Client: The site on this target is greasy in the middle and acidic along one edge. Nonpolar residues such as L16, L20, L51 and M59 lie close to D43, E44 and D46. How does one small binder satisfy both? The target is a GNAT-family acetyltransferase from Weissella, possibly a single domain of it, and the binder is a nanobody. Both are numbered sequentially along the chains shown.
Target: MEVFVRPADRQDAVKLMGLLFQLQDESSTFMIAQDPETIEATDEADNIDILQTTTNNIMLVSATEEGQLVGLASAAAKPGQPRVAEIGVAVLADYQGNGLAQAMISEILNWAITFSSVNQLVLTVQTINEIAIHIYEKMGFKRIAGSESEIMNSDQKLVPAFDMAWTVND
Starting binder: EVQLVESGGGLVQAGGSLRLSCVASGIRVSKNNIAWYRQPPGNERDWVATILFLLGYYADSVKGRFTVSRDNAKNTLYLQMNSLEPEDTATYYCWDDNNKIWGQGTLVTVSS

Computed backbone of the complex, before any changes:
Amino acid sequence: MEVFVRPADRQDAVKLMGLLFQLQDESSTFMIAQDPETIEATDEADNIDILQTTTNNIMLVSATEEGQLVGLASAAAKPGQPRVAEIGVAVLADYQGNGLAQAMISEILNWAITFSSVNQLVLTVQTINEIAIHIYEKMGFKRIAGSESEIMNSDQKLVPAFDMAWTVND
Amino acid sequence: EVQLVESGGGLVQAGGSLRLSCVASGIRVSKNNIAWYRQPPGNERDWVATILFLLGYYADSVKGRFTVSRDNAKNTLYLQMNSLEPEDTATYYCWDDNNKIWGQGTLVTVSS
């Protein structure tokens, strides 16, 4: 199994749409914010190009050697706080458990240090997910005090979660 | 000329649902950074939700309850608001960050 992480590009638009639809089918909590019948691939290709010109947003994909997209991760700047980006990550069920999510987050950290204008990355993690919490702590993320909340899990139940932050060092 | 027009606000009981619409003209919702904001009575405008590359992003106070979406054919941004709380009472606005344009707003009142 050979999967590699790279930035999304405009040529990915159709495959990325397909990946997003499959992720939505696999998870009731993963929702595409647009009616599938109204999505135009050329618009989404242009949106990828625009995103790649920013300094505070990034989108990465995980791809097989055959060109299949199997995961995505993003850092998206918070409105009103252009130096703070929220990390989102999703991997197809058949490719989970292989460290792809961690690999993509690690590449976002490298981007944050090397190329970006952001100084903080934030993610949300379920309290019960001790393995992920441990991994994020080893990467340098720290729990944000007072960030406790509930989020919907894949079984459509509200579960405890909290936010963790990673700060770009001067 | 860019114009954003919000609609769908009204009075709703706590626990209820509303769907807001933001119809754009002079721009395409598929190609612009258009977001939902709200202004509670006597307070500043707060960010609520944004779409970035087909995915919705949300303020912590509304995650899991609100869903942002768009319909490119109708050039419209939507905000589906579920499990409404009295604290969601506000005037809701669209914001086009590219052109720095606000809509005129639509009032949502959530009663206990």
């Amino acid at each position: 199994m050979e999967v590699f992480v790279r930035p999304a590009d405009r040529q990915d638009a159709v495959k990325l749409m397909g990946l997003l639809f499959q992720l939505q089918d696999e998870s009731s909590t993963f929702m595409i914010a647009q009616d599938p019948e109204t999505i135009e691939a050329t618009d989404e290709a242009d949106n990828i190009d625009i995103l790649q010109t920013t300094t505070n947003n990034i989108m990465l994909v995980s791809a097989t050697e055959e060109g299949q997209l199997v995961g995505l991760a993003s850092a998206a700047a918070k409105p009103g706080q252009p130096r703070v980006a929220e990390i989102g990550v999703a991997v197809l069920a058949d490719y989970q458990g292989n460290g792809l999510a961690q690999a993509m987050i690690s590449e976002i950290l490298n981007w944050a240090i090397t190329f970006s204008s952001v100084n903080q990355l934030v993610l949300t993690v379920q309290t019960i997910n001790e393995i992920a919490i441990h991994i994020y702590e080893k990467m340098g993320f720290k729990r944000i005090a007072g960030s406790e909340s509930e989020i919907m899990n894949s079984d459509q139940k509200l579960v405890p979660a909290f936010d963790m932050a990673w700060t770009v060092n001067d | 000329e860019v114009q954003l027009v919000e609609s769908g606000g009204g009075l709703v009981q706590a626990g209820g649902s509303l769907r807001l619409s933001c119809v754009a003209s002079g721009i395409r919702v598929s190609k612009n950074n258009i977001a939902w904001y709200r202004q509670p009575p006597g307070n500043e405008r707060d960010w609520v939700a944004t779409i970035l590359f087909l995915l919705g992003y949300y303020a912590d106070s509304v995650k899991g309850r609100f869903t942002v979406s768009r319909d490119n054919a109708k050039n419209t941004l939507y905000l589906q608001m579920n499990s409404l709380e009295p604290e969601d009472t506000a005037t809701y606005y669209c914001w086009d960050d590219n052109n720095k344009i606000w809509g005129q707003g639509t009032l949502v009142t959530v009663s206990s």

Consultant: Mostly with two loops. In the starting model, the binder's CDR2 lays I51, L52, F53, L54, L55 and Y57 over the nonpolar surface, while S30 and K31 in CDR1 face the acids. The structures are computed, and so are the verdicts: they express how good an interface is predicted to be, with no experiment behind them.

Client: Trial 1 makes two mutations in CDR2, I51L and F53W. What do the old residues do, and how does the pair fare?

Consultant: I51 packs against the target's A33. F53 sits deeper, among L16, L20, E44, N47, I48 and M59. The double mutant is expected to be a weaker binder, so the working design stays as it is. The model gives no reliable placement for either new side chain. One possible reason is that tryptophan is too bulky for the space phenylalanine fills.

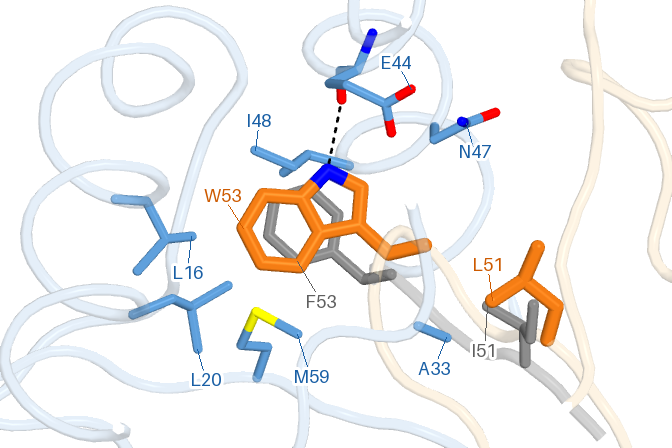
Binder mutations I51L and F53W near target residues L16, L20, A33, E44, N47, I48 and M59, with the old side chains gray, the new ones orange and the target blue. Throughout, dashed lines are the polar contacts of just the one model drawn; a bond that most other predictions lack is treated as absent in the text.

Client: Trial 2 changes four positions: S30V in CDR1, and L52I, L54N and G56L in CDR2. What is at stake there?

Consultant: S30 hydrogen-bonds to the target's D43 and packs on it, and its backbone hydrogen-bonds to N47. L52 packs on L51 and A76. L54 touches L20, Q34, I39 and E44 and pairs backbone to backbone with A33, while G56 makes hardly any contact. The result is a predicted loss, and nothing is carried forward. No dependable pose exists for the new residues, so the cause stays open. Polar N54 may suit the greasy part of its surroundings less well than leucine.

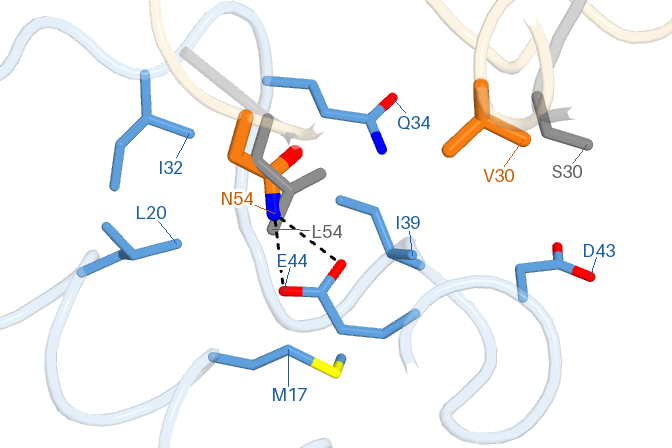
Binder mutations S30V and L54N near target residues M17, L20, I32, Q34, I39, D43 and E44.

Client: Trial 3 combines S30R, L55Q, N98T and N99D. Two of those are in CDR3. Does that loop matter here?

Consultant: N98 and N99 have no steady contact with the target. S30 has the D43 and N47 contacts already described, and L55 packs on F30. By the score the variant is inferior, and the working design is unchanged. The new side chains cannot be placed with confidence. Q55 is a plausible contributor, since it offers a polar group where leucine gave F30 a nonpolar one, but four changes together isolate nothing.

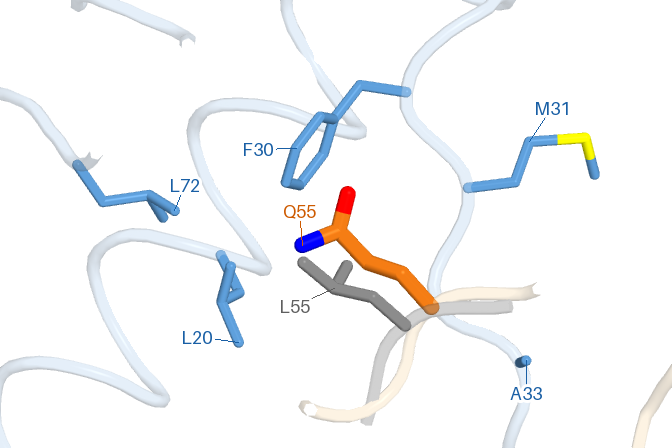
Binder mutation L55Q near target residues L20, F30, M31, A33 and L72.

Client: Trial 4 pairs F53W with Y57F. What does Y57 contribute beforehand?

Consultant: It packs on the target's A76, while F53 fills the nonpolar pocket around L16, L20 and M59. This pair, too, is a predicted loss, and the working design keeps F53 and Y57. The model again offers no trustworthy pose. F53W is shared with trial 1, which fits the idea that tryptophan is too large here, though neither trial tests it alone.

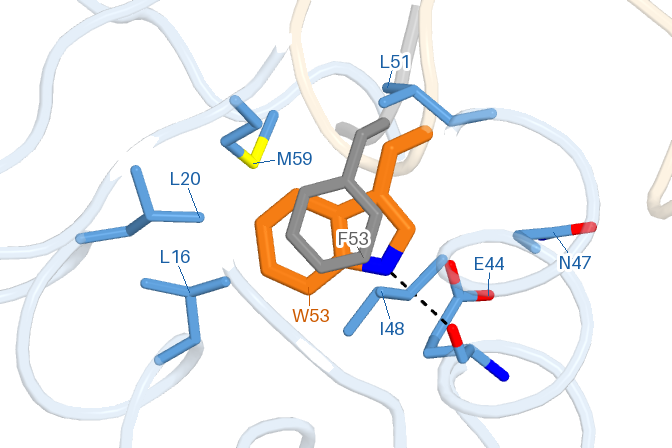
Binder mutation F53W near target residues L16, L20, E44, N47, I48, L51 and M59.

Client: Trial 5 brings S30K, L52W, F53P and Y57T. How do those compare with the residues they replace?

Consultant: The originals are S30 at D43 and N47, L52 on L51 and A76, F53 in its pocket, and Y57 on A76. The quadruple mutant is expected to be a weaker binder, so none of it is kept. None of the replacements has a confident position. Proline has much less nonpolar surface than phenylalanine, which may leave the pocket poorly filled.

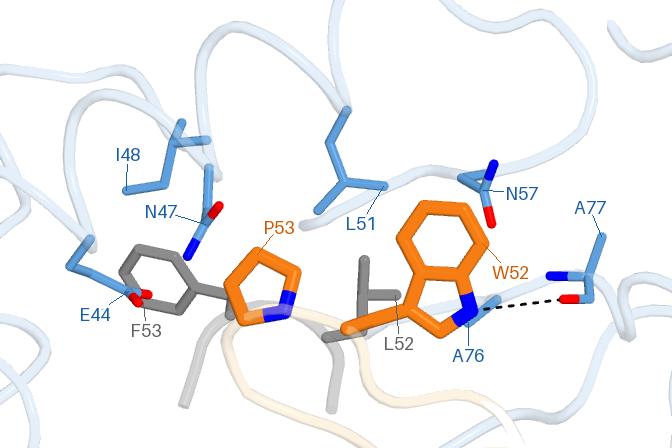
Binder mutations L52W and F53P near target residues E44, N47, I48, L51, N57, A76 and A77.

Client: Trial 6 makes R28K in CDR1 and Y57Q in CDR2. Where do they start from?

Consultant: R28 has no steady contact with the target, and Y57 packs on A76. The pair is superior by the score, and both mutations enter the working design. K28 now forms salt bridges with the target's E40 and D43, whereas Q57 only grazes A76. The new charge pairing probably helps. Arginine is positive too, however, so charge alone does not explain the difference.

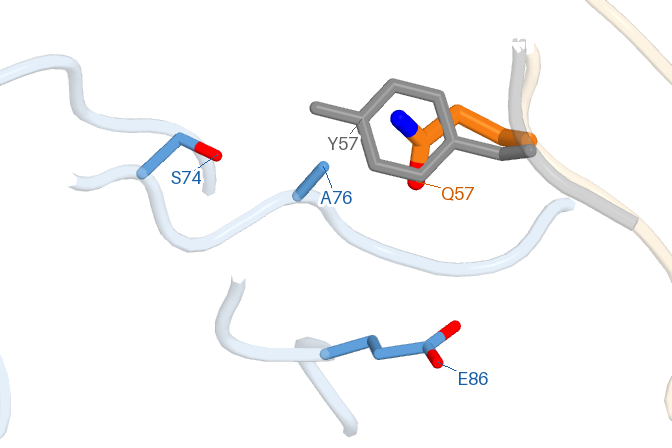
Binder mutation Y57Q near target residues S74, A76 and E86.

Client: Trial 7 tries L54I with L55E. What do the two leucines hold?

Consultant: L54 still packs on L20, Q34, I39 and E44 and pairs with the backbone of A33. L55 lies on L20 and F30. The predicted loss is large, and both leucines stay. The model cannot settle the new side chains. E55 is the likelier problem, because it puts a negative charge against a greasy surface, while isoleucine is chemically close to leucine.

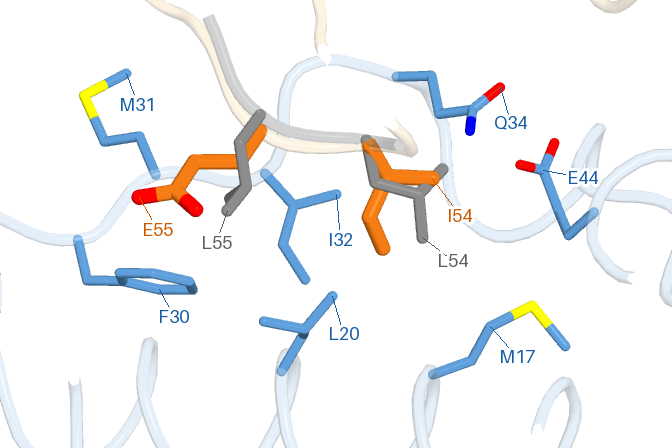
Binder mutations L54I and L55E near target residues M17, L20, F30, M31, I32, Q34 and E44.

Client: Trial 8 swaps the neighbours F53 and L54, as F53M and L54Y. What changes hands?

Consultant: F53 contacts L16, L20, E44, I48 and M59 beforehand, and L54 has the contacts just listed. The double mutant is a predicted gain, and M53 and Y54 join the working design. M53 packs on L51, N57, I58, M59, S74, A75 and A76. Y54 takes over L16, L20 and M59, keeps I39, E44 and the A33 backbone pairing, and adds a hydrogen bond to E44. Nearby, T50 gains packing on P79, and K63 moves its salt bridge from E86 to D163. Tyrosine may suit this spot because it joins a broad aromatic face to a polar hydroxyl.

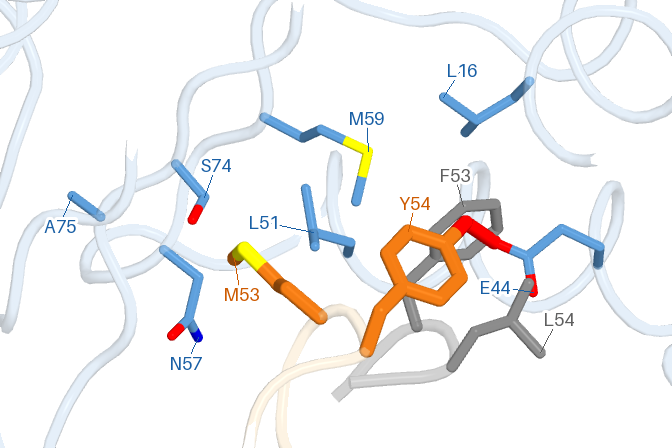
Binder mutations F53M and L54Y near target residues L16, E44, L51, N57, M59, S74 and A75.

Client: Trial 9 makes K31H and I51F. What is K31 doing at this stage?

Consultant: It forms salt bridges with the target's D43 and D46 and packs on D43, while I51 rests on A33. The variant is far inferior by the score, and K31 and I51 remain. This time the pose is readable. The H31 side chain hydrogen-bonds to the backbone of D43 and packs on D46, N47 and I50, and F51 reaches A33 and Q34. Yet the salt bridges are gone, as are S30's backbone bond to N47 and R70's backbone pairing with A33. Histidine is mostly uncharged near neutral pH, so lost charge pairing is a reasonable suspect.

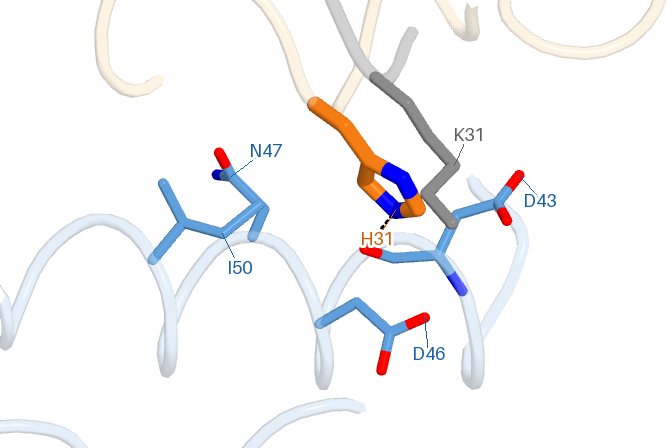
Binder mutation K31H near target residues D43, D46, N47 and I50.

Client: Trial 10 has T50R and L55P. What do those positions touch?

Consultant: T50 packs on the target's P79, and L55 on F30. The pair is expected to be a much weaker binder, and the working design does not move. Neither new residue has a reliable pose. Proline's rigid ring may disturb the loop, but R50 could be equally to blame.

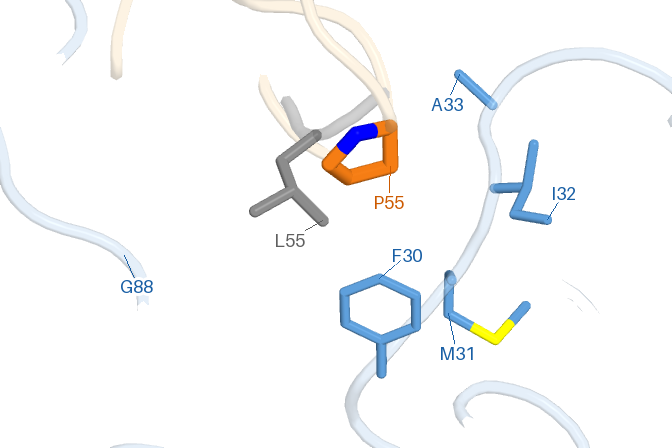
Binder mutation L55P near target residues F30, M31, I32, A33 and G88.

Client: Trial 11 spreads over K28G, S30N, K31S and Y58K. Which of the old residues carry weight?

Consultant: K28 has a salt bridge with D43, K31 has salt bridges with D43 and D46, and the backbone of S30 bonds to N47. Y58 barely meets K78. The outcome is a large predicted loss, and all four mutations are dropped. No confident pose shows what replaces the old contacts. Removing two positive charges that face acidic residues is the simplest explanation.

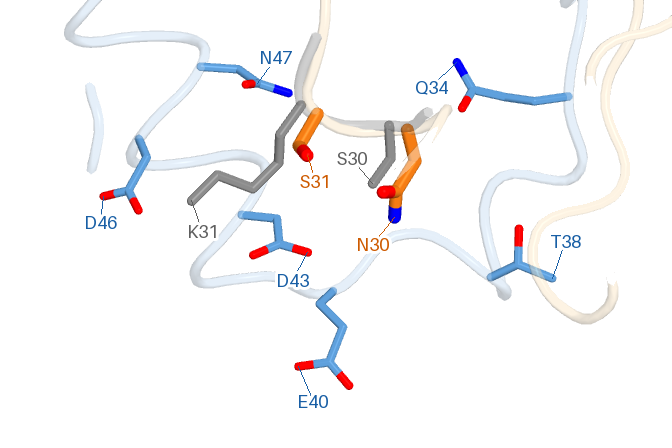
Binder mutations S30N and K31S, laid onto the earlier design's pose, near target residues Q34, T38, E40, D43, D46 and N47.

Client: Trial 12 trims side chains in three places and enlarges one slightly: T50A, I51V and Y54T, with S30T. What do they give up?

Consultant: T50 packs on P79, I51 on A33, and S30 contributes its backbone bond to N47. Y54 has the most to lose, with L16, L20, I39, E44 and M59 around it. The variant falls far behind by the score, and the working design is kept. The new side chains have no settled position. Threonine lacks tyrosine's aromatic ring, which may account for much of the drop.

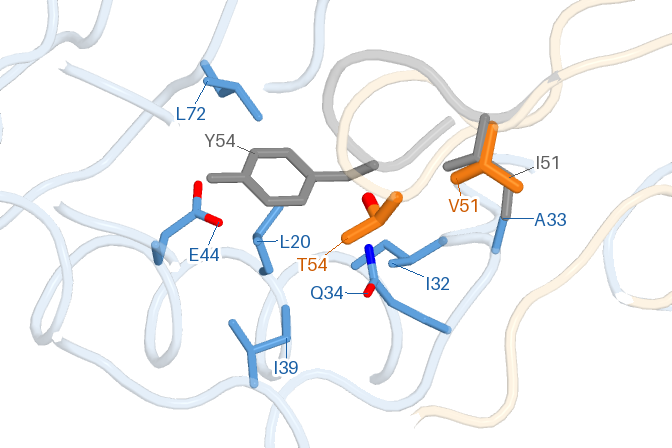
Binder mutations I51V and Y54T, laid onto the earlier design's pose, near target residues L20, I32, A33, Q34, I39, E44 and L72.

Client: Trial 13 combines K31R, I34M, L52I and L55F. What are their starting contacts?

Consultant: K31 pairs with D43 and D46, L52 packs on A76, L55 packs on F30, and I34 has no steady target contact. The combination is a predicted gain, and all four mutations are carried forward. R31 keeps both salt bridges and packs on D46 as well as D43. I52 still sits on A76, and M34 still touches nothing steadily. F55 now covers F30, I32 and L72. Elsewhere, Y54 gains I32, and the Q57 side chain hydrogen-bonds to the backbone of A76. The wider nonpolar cover from F55 is a likely contributor, though not an isolated one.

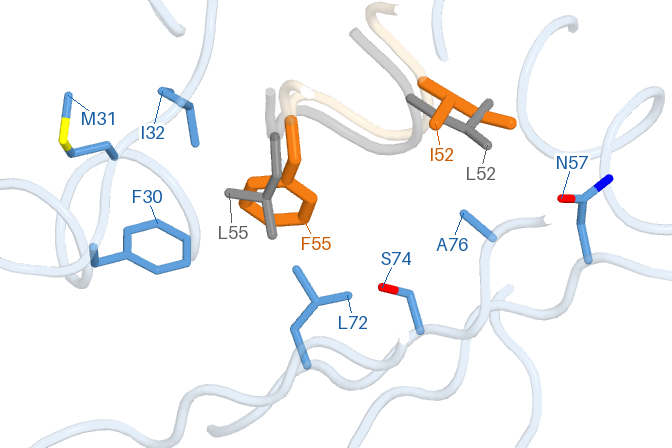
Binder mutations L52I and L55F near target residues F30, M31, I32, N57, L72, S74 and A76.

Client: Trial 14 returns to the central pair with M53E and Y54M. What surrounds them now?

Consultant: M53 lies among L51, N57, I58, M59, S74 and A76. Y54 packs on L20, I32, I39, E44 and M59, with its hydrogen bond to E44 and backbone pairing to A33. A large predicted loss follows, so M53 and Y54 stay. The model finds no secure pose for the replacements. A negative charge at 53 would sit poorly among mostly nonpolar neighbours.

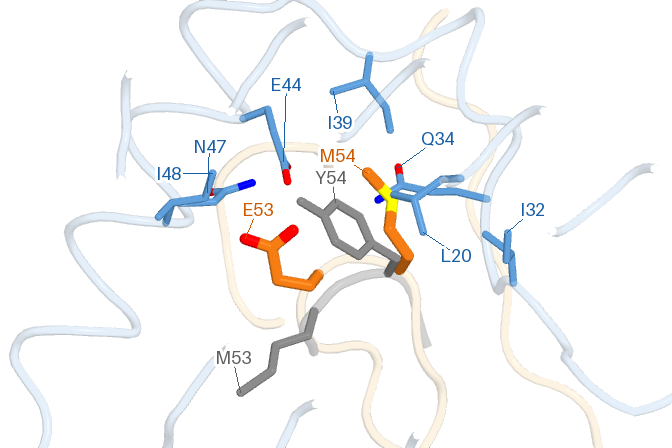
Binder mutations M53E and Y54M near target residues L20, I32, Q34, I39, E44, N47 and I48.

Client: Trial 15 makes N32S in CDR1 and N98T in CDR3. Do these residues reach the target?

Consultant: Neither has a steady contact. The score is essentially level, and the working design keeps both asparagines. S32 and T98 make no steady contact either, which fits the flat result.

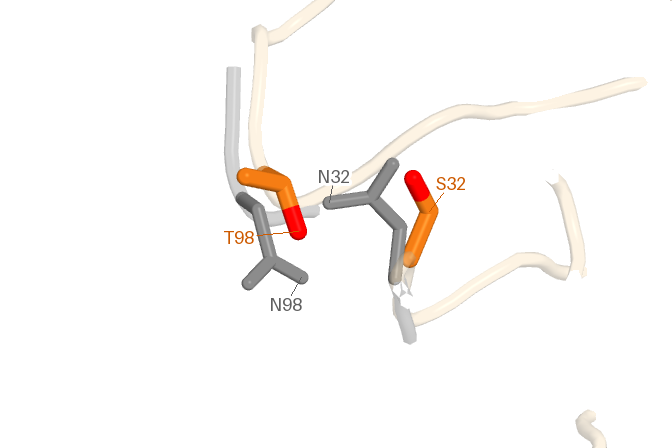
Binder mutations N32S and N98T, with no target residue close enough to be drawn.

Client: Trial 16 makes K28L, R31T, F55L and Y58R. What do the old side chains hold?

Consultant: K28 bridges to E40 and D43, R31 to D43 and D46, and F55 packs on F30, I32 and L72. Y58 scarcely meets K78. The variant is expected to be a far weaker binder, and nothing is adopted. Its side chains have no dependable pose. Losing both positive charges opposite the acids probably matters, though F55L may add to it.

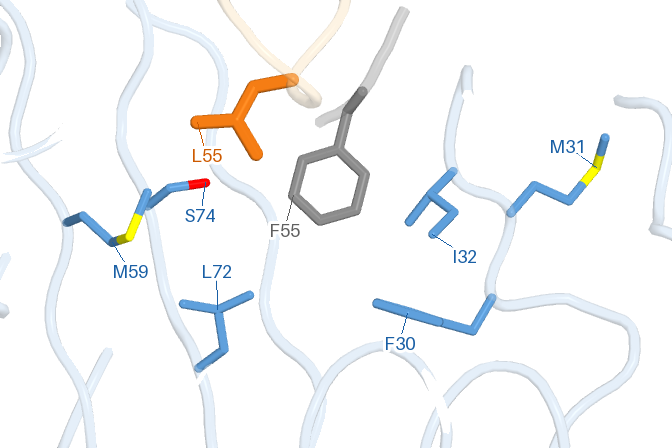
Binder mutation F55L, laid onto the earlier design's pose, near target residues F30, I32, M31, M59, L72 and S74.

Client: Which design stands at the end?

Consultant: The one from trial 13, carrying R28K, K31R, I34M, L52I, F53M, L54Y, L55F and Y57Q. It is predicted to be far better than the start, with moderate confidence in its interface.
Final binder: EVQLVESGGGLVQAGGSLRLSCVASGIKVSRNNMAWYRQPPGNERDWVATIIMYFGQYADSVKGRFTVSRDNAKNTLYLQMNSLEPEDTATYYCWDDNNKIWGQGTLVTVSS

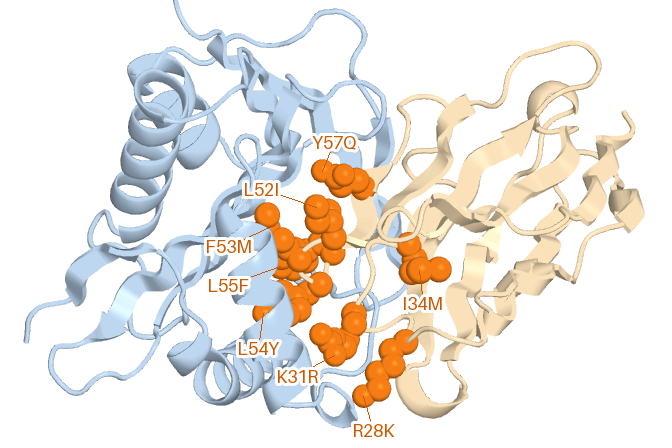
The whole final complex, with the target pale blue, the binder pale orange and the side chains that differ from the start as orange spheres.

Client: So what does this target want from a binder?

Consultant: The predictions favor positive side chains at 28 and 31, facing E40, D43 and D46. Every variant that removes the charge at 31 does much worse, though always alongside other changes. At 53 they favor flexible, nonpolar methionine; tryptophan, proline and glutamate all lose in company. At 54 they favor tyrosine, which covers greasy residues and bonds to E44. At 55 they favor a large nonpolar side chain, ideally phenylalanine, over glutamine, glutamate or proline. I51 is best left alone, since leucine, phenylalanine and valine all appear in losing combinations, and the same caution applies to S30 and T50. Position 52 is less clear: isoleucine appears in both a losing and a winning set. N32 and N98 look free to vary, as they stay clear of the target. Above all, avoid placing negative charge in the greasy center or stripping positive charge from the acidic edge.